# Nanobody designs against a cytochrome c-type biogenesis protein

The target was a cytochrome c-type biogenesis protein from Hyphomonadaceae, and the sequence used may represent one domain of it. The binding site lay on a mostly helical surface that mixed nonpolar, polar and charged side chains. All structures and outcomes here were computed, and none was measured in an experiment.

Target sequence: MLRTLTLACTALSLTPIAHAEDATEAEITARIEYLSQSMHCPDTDNLPIAECDTSWGELTRTTIDALVRAGNSDADIIGYYQTRYGSEVVPEALAESIAE

Starting nanobody (VHH, 122 residues): QVQLQESGGGLVQAGGSLRLSCAASGNTSLLFIMGWYRQAPGKEREFVAGINDDGDTLYADSVKGRFTISRDNAKNTVYLQMNSLKPEDTAVYYCAVGPGLRISPSPKFDYWGQGTQVTVSS

Computed backbone of the complex, before any changes:
Amino acid sequence: MLRTLTLACTALSLTPIAHAEDATEAEITARIEYLSQSMHCPDTDNLPIAECDTSWGELTRTTIDALVRAGNSDADIIGYYQTRYGSEVVPEALAESIAE
Amino acid sequence: QVQLQESGGGLVQAGGSLRLSCAASGNTSLLFIMGWYRQAPGKEREFVAGINDDGDTLYADSVKGRFTISRDNAKNTVYLQMNSLKPEDTAVYYCAVGPGLRISPSPKFDYWGQGTQVTVSS
Repeated sequence: MLRTLTLACTALSLTPIAHAEDATEAEITARIEYLSQSMHCPDTDNLPIAECDTSWGELTRTTIDALVRAGNSDADIIGYYQTRYGSEVVPEALAESIAE
Repeated sequence: QVQLQESGGGLVQAGGSLRLSCAASGNTSLLFIMGWYRQAPGKEREFVAGINDDGDTLYADSVKGRFTISRDNAKNTVYLQMNSLKPEDTAVYYCAVGPGLRISPSPKFDYWGQGTQVTVSS
């Protein structure tokens, strides 16, 4: 009698139901951190906005927080800053990643 | 909080013009999109026009070429110039503002005015 050892598929963690897009506080915080780390403080050597201690940096972190909580996508937020500040704030690779 | 004050409504003959204004006050730092909606009696509220802080605009098909939306960011005020008015334009007009970045017929607006009546007589 040949015992076939079938490897159990561990794909049990599939999402059984598509949720309405409830943004949890953890997901919101992760997005804010991602955006603040991915975009740069102007007039620096690519210092992330997250680490930018100027008045501009503080205002910009607050604005990003509010835009995320208002339901704007990362692409729209990045595009907003690209249009206004260009590659000093939005690295070209990041700008290309959201281009359509 | 944001407070909205609308003005400029009234009674006008068909073919006439009106200019609506809506001034925002309070915490105005996140008013990226502004727009106008209207609601006739017994009808659903419908989009009329929207404008973002870059000056990009969108109009409902029924008002294109007759209505012009504009904004003055220094005054936090949105305007609707309504020309060639028709009886079908009779409605309560509402301004709306919010922190949405995308201009669309259904943007998220956090703040709404109380409305101003526009009546176009035949």

Residues are numbered sequentially along each chain, rather than by an antibody scheme. In the starting model, the binder's CDR1 placed Leu30 against the target's Thr63 and Ala66, and Phe32 against Thr63, Leu67 and Tyr80. In CDR2, Asp53 and Asp54 formed salt bridges with the target's Arg84. CDR3 met the target through Pro99, Leu101 and Arg102. Each design was built on the running best and compared with it.

## 1. R102H

R102H scored below the starting design. The binder's Arg102 had formed a salt bridge with the target's Asp76, whereas the histidine variant could not be placed on the target with confidence. Histidine is shorter and mostly uncharged at neutral pH, so losing that ion pair was a plausible cause. Arg102 stayed.

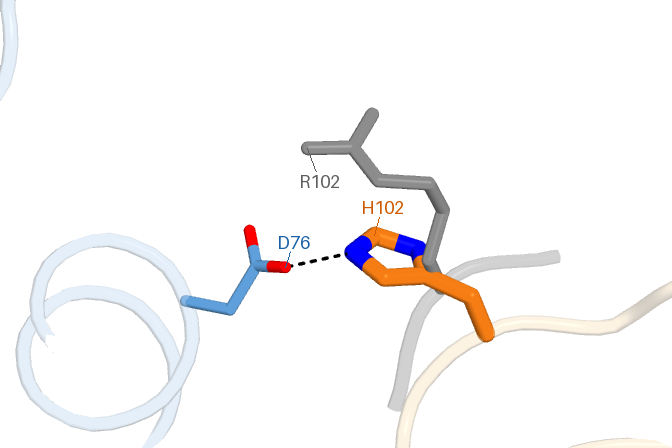
R102H is shown beside the target's Asp76, with the old side chain in gray, the new one in orange and the target in blue. In every panel, a dashed line is a polar contact in that particular model; the description keeps to bonds found in a majority of the models.

## 2. S29F/G100S

The predicted effect of S29F/G100S was positive, and this design became the running best. In the binder's CDR1, Ser29 had made no consistent contact, but Phe29 lay against the target's Leu59 and Thr62. Ser100 in CDR3 only grazed the target's Asn72, as the glycine had, and the binder's Leu30 lost its contact with Ala66. Covering nonpolar helix surface with a phenyl ring looked the likelier source of the gain, although the two replacements were not tested separately.

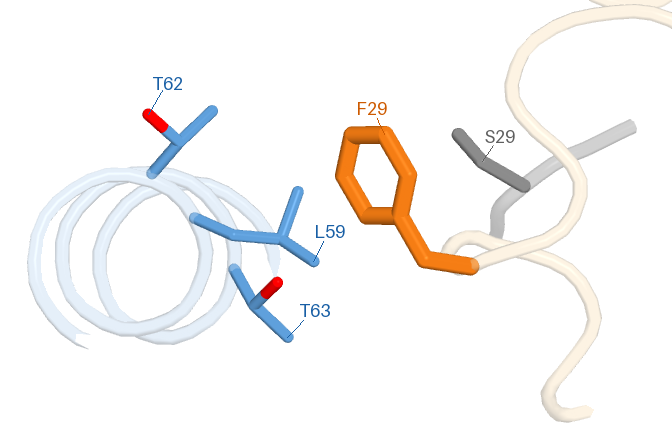
S29F is shown with the target's Leu59, Thr62 and Thr63.

## 3. P99A

P99A gave a better predicted binder and was carried forward. Pro99 in CDR3 had rested on the target's Ala70, while Ala99 sat against Ala66 and Leu67. Both made a backbone hydrogen bond to the target's Asn72. Removing the proline ring may have let the loop settle more closely on the helix, with a methyl group filling the space available.

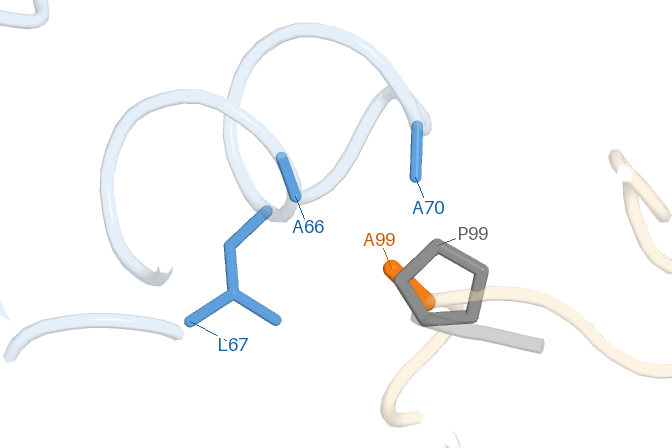
P99A is shown with the target's Ala66, Leu67 and Ala70.

## 4. D53R

D53R scored about level with the running best and was not adopted. The binder's Asp53 had made a hydrogen bond to the target's Tyr80 and a salt bridge with Arg84, and Arg53 kept only the hydrogen bond. Since even a charge reversal was tolerated, this salt bridge probably contributed little.

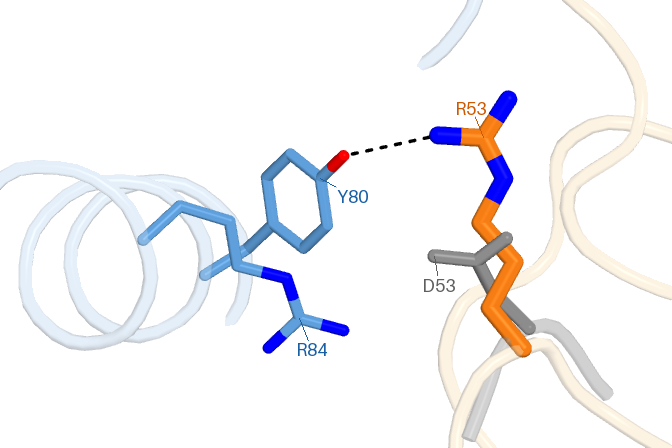
D53R is shown with the target's Tyr80 and Arg84.

## 5. F32N

With F32N, the predicted effect was strongly negative, so Phe32 was retained. Its ring had fitted against the target's Thr63, Leu67 and Tyr80, but asparagine merely brushed the last two. The binder's Phe29 also shifted its contact from Thr62 to Thr63. A small polar amide presumably could not cover this largely hydrophobic patch as the ring had.

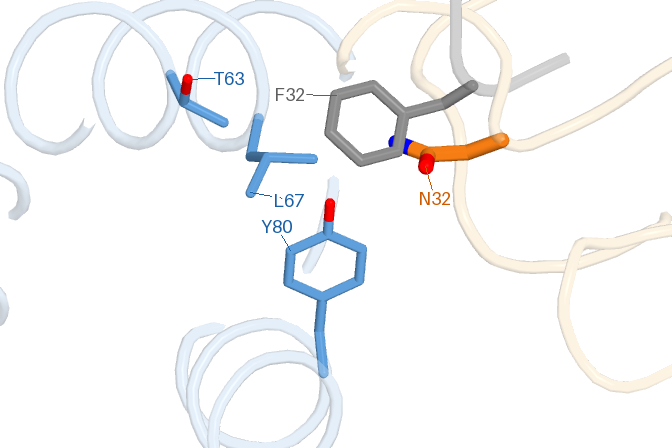
F32N is shown with the target's Thr63, Leu67 and Tyr80.

## 6. L31I/D110S

L31I/D110S scored above the running best and took its place. Neither binder position, 31 in CDR1 or 110 in CDR3, touched the target consistently before or after, so their contacts did not explain the gain. An indirect effect on loop shape or overall charge was possible, but neither replacement could be credited alone.

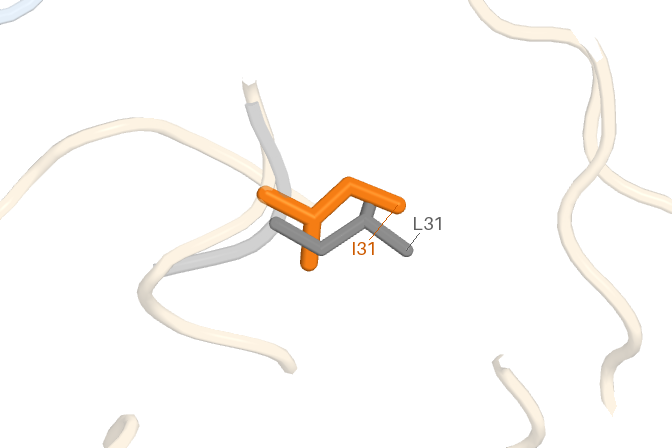
L31I is shown with no target residue near enough to be drawn.

## 7. F29L/L101I

F29L/L101I was a much poorer predicted binder and was discarded. The binder's Leu29 still met the target's Leu59, but touched Trp56 and Thr60 in place of Thr62. Ile101 kept all of Leu101's partners on the target (Leu67, Asn72, Asp76, Ile77 and Tyr80), including the backbone hydrogen bond to Asn72.

Elsewhere on the binder, Asn27 gained contact with Leu59 and Leu30 with Thr63, while Lys108 lost the contact with Ala70 that it made in the running best. Touching more residues was evidently not enough. The missing ring at 29, the different branching at 101, or both may have spoiled the fit.

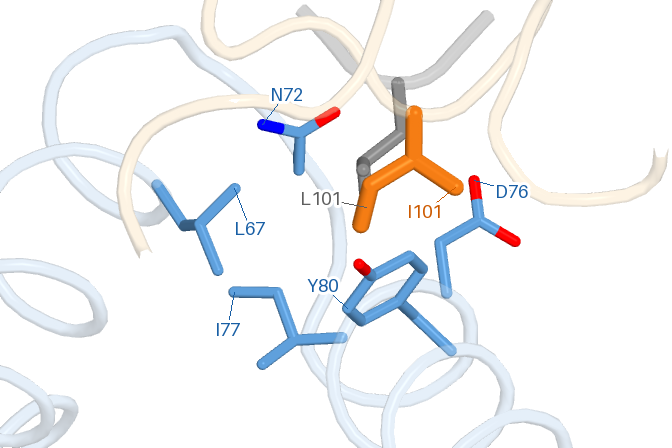
L101I is shown with the target's Leu67, Asn72, Asp76, Ile77 and Tyr80.

## 8. F29L/R102L

F29L/R102L scored far below the running best, which stayed in place. The binder's Leu29 reached the target's Leu59 but not Thr62. Leu102 only skimmed Asn72 and Asp76, and had no charge with which to replace the arginine's salt bridge. This agreed with R102H in suggesting that Asp76 favored a positive partner, though the replacement at 29 may have shared the blame.

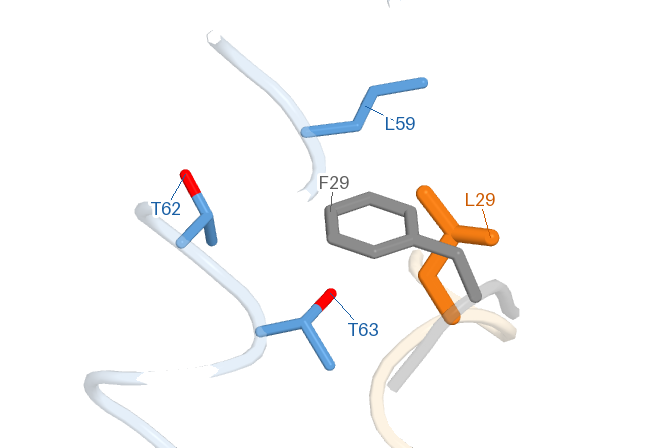
F29L is shown with the target's Leu59, Thr62 and Thr63.

## 9. F29Y/F32I

F29Y/F32I had a large negative predicted effect and was set aside. The binder's Tyr29 preserved the contacts with the target's Leu59 and Thr62 and added Thr63. Ile32, however, lost Thr63 and hardly reached Leu67 and Tyr80. In CDR3, Ala99 came away from Ala66 and Leu67, and Lys108 from Ala70.

A new hydrogen bond from the binder's Asp53 to Tyr80 and a salt bridge from Asp54 to Arg84 did not compensate. The resemblance to F32N suggested that position 32 needed a ring's size and shape as well as hydrophobicity, but a cost from Tyr29 could not be excluded.

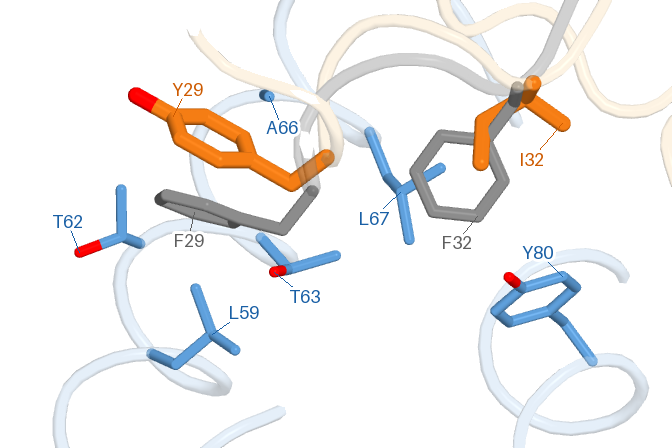
F29Y/F32I is shown with the target's Leu59, Thr62, Thr63, Ala66, Leu67 and Tyr80.

## 10. F32M/L101H

F32M/L101H made a far poorer predicted binder, and neither replacement was kept. The binder's Phe32 and Leu101 had both leaned on the target's Leu67 and Tyr80, and the new design yielded no reliable arrangement of the complex. A flexible methionine and a polar histidine may have been ill suited to this shared patch, but their effects could not be separated.

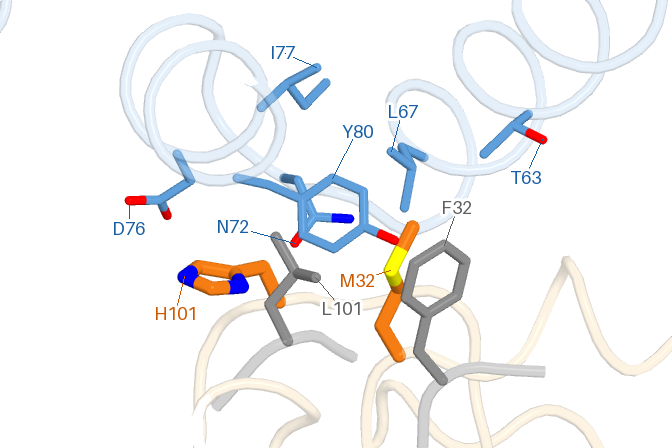
F32M/L101H is shown with the target's Thr63, Leu67, Asn72, Asp76, Ile77 and Tyr80.

## 11. F29Q/A99F

F29Q/A99F fell well below the running best and was dropped. The binder's Gln29 stayed on the target's Leu59 and formed a hydrogen bond to Thr60, but lost Thr62. Phe99 kept Ala66 and the backbone bond to Asn72 while losing Leu67, and the binder's Lys108 left Ala70. The larger residue touching less suggested that a ring at 99 held CDR3 off the helix, although the polar residue at 29 could also have been costly.

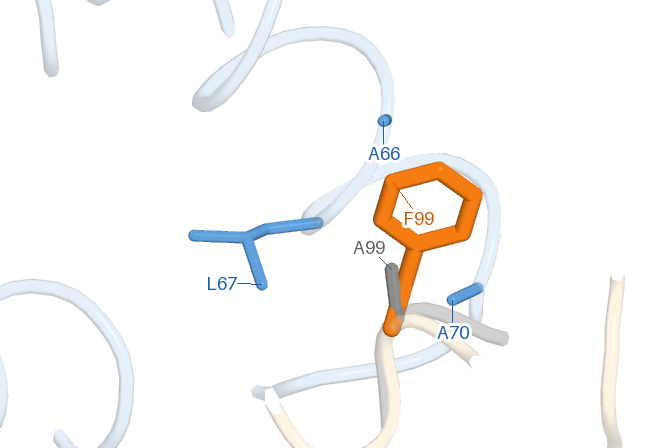
A99F is shown with the target's Ala66, Leu67 and Ala70.

## 12. A99V/S100H

For A99V/S100H the predicted effect was negative, and the binder kept Ala99 and Ser100. Val99 preserved the alanine's contacts and added the target's Ala70. His100 made a hydrogen bond to the backbone of Ala70, where serine had only lightly touched Ala70 and Asn72. Meanwhile, the binder's Lys108 lost its contact with Ala70. The added bulk may have crowded this spot, but the contacts gave no clear explanation.

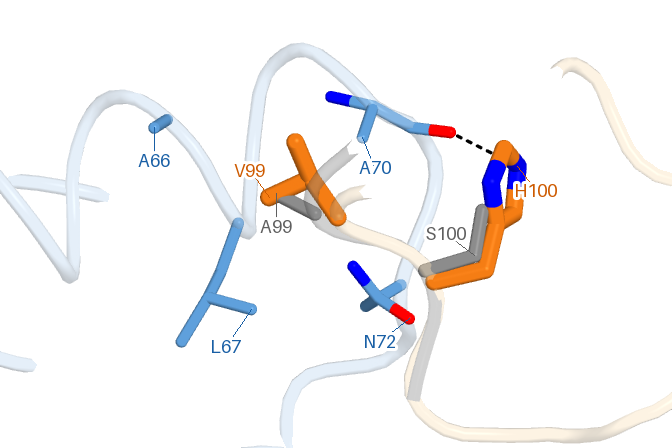
A99V/S100H is shown with the target's Ala66, Leu67, Ala70 and Asn72.

## 13. F32K/L101W

F32K/L101W scored far lower than the running best and went no further. The contacts of the binder's Phe32 and Leu101 around the target's Leu67 and Tyr80 gave way to a model too uncertain to interpret. Lysine brought a charge to a hydrophobic patch and tryptophan was much bulkier than leucine, so either might have disrupted it.

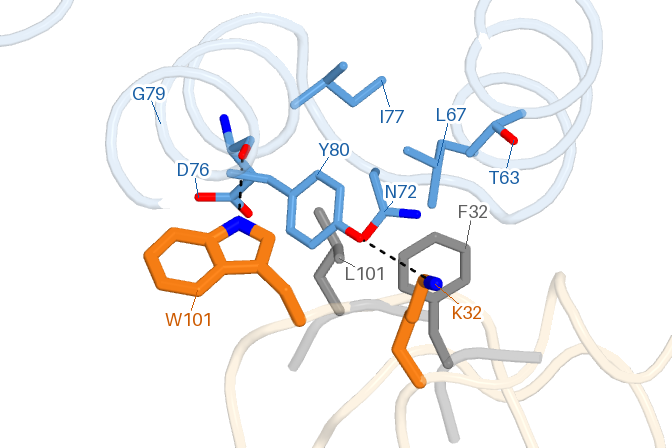
F32K/L101W is shown with the target's Thr63, Leu67, Asn72, Asp76, Ile77, Gly79 and Tyr80.

## 14. F29R/L101F

The predicted effect of F29R/L101F was sharply negative, leaving the running best unchanged. The binder's Arg29 touched the target's Leu59 but lost Thr62, while Phe101 kept the leucine's partners and its backbone hydrogen bond. Elsewhere on the binder, Leu30 gained contact with Thr63 and Asp53 lost its salt bridge to Arg84. Given D53R, that loss seemed an unlikely main cause. Poorer packing at 29 or an imperfect fit at 101 was more plausible.

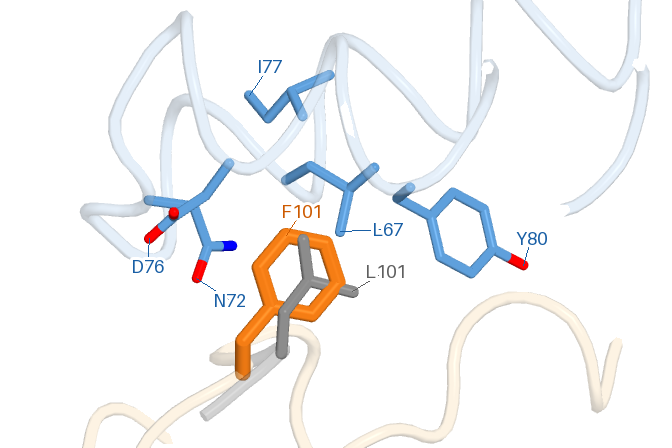
L101F is shown with the target's Leu67, Asn72, Asp76, Ile77 and Tyr80.

## 15. F32D/L101F

F32D/L101F was a much poorer predicted binder and was not retained. No dependable binding position emerged once the binder's Phe32 and Leu101 were replaced. Phe101 had still sat on the target in the previous design, which cast suspicion on Asp32. Burying a carboxylate beside the target's Leu67 and Tyr80 would be expected to be costly, though this replacement was not tested alone.

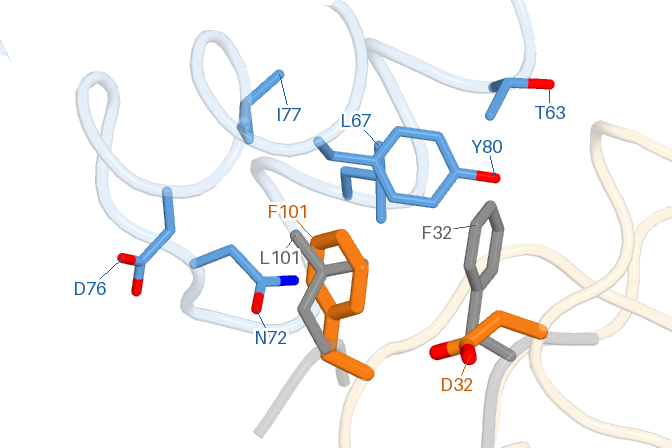
F32D/L101F is shown with the target's Thr63, Leu67, Asn72, Asp76, Ile77 and Tyr80.

## 16. F29V/L101W

F29V/L101W scored far below the running best and was discarded. Like the earlier design with Trp101, it could not be positioned confidently. The binder's Val29 may have been too short to span the target's Leu59 and Thr62, and Trp101 too large for the space that leucine had filled among Leu67, Ile77 and Tyr80.

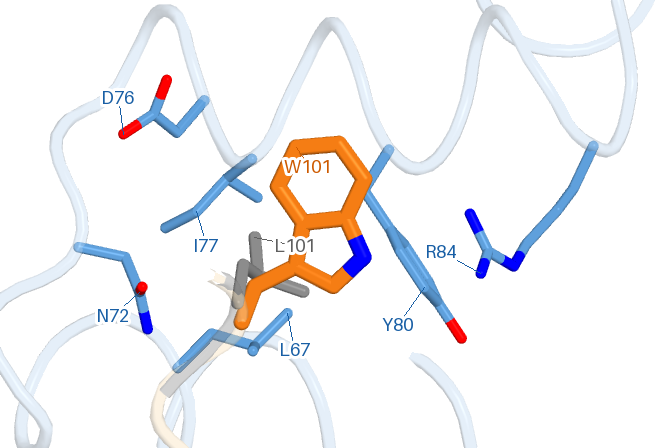
L101W is shown with the target's Leu67, Asn72, Asp76, Ile77, Tyr80 and Arg84.

## The final design

The best overall was design 6, which carried S29F/L31I/P99A/G100S/D110S. It was a far better predicted binder than the starting nanobody, and its interface was modelled with confidence.

Final sequence: QVQLQESGGGLVQAGGSLRLSCAASGNTFLIFIMGWYRQAPGKEREFVAGINDDGDTLYADSVKGRFTISRDNAKNTVYLQMNSLKPEDTAVYYCAVGASLRISPSPKFSYWGQGTQVTVSS

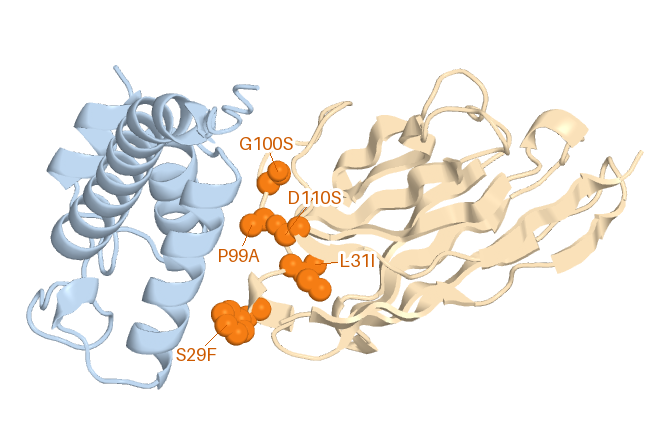
The final complex is shown with the target in pale blue, the binder in pale orange and the side chains that differ from the start as orange spheres.

## What the predictions favored

The predictions favored a hydrophobic center, with the binder's Phe32 and Leu101 together covering the target's Leu67 and Tyr80. The evidence for Phe32 was the most direct, since replacing it alone with asparagine caused a large drop. Beside this center, they favored phenylalanine at binder position 29, lying on the target's Leu59 and Thr62. Every design that replaced Phe29 or Leu101 scored far lower, though always with a second replacement present.

In CDR3, the predictions favored a small alanine at 99 against the target's Ala66 and Leu67, and arginine at 102 opposite Asp76. The final model also had backbone hydrogen bonds from Ala99 and Leu101 to the target's Asn72, while the binder's Lys108 rested on Ala70 and hydrogen-bonded to the backbone of Arg69. The salt bridge from the binder's Asp53 to Arg84 appeared dispensable.

The changes to avoid, on these predictions, were polar, charged or non-aromatic residues at 32, loss of the positive charge at 102 and, less certainly, extra bulk at 99 to 101. Added contacts or hydrogen bonds did not by themselves make a better predicted binder.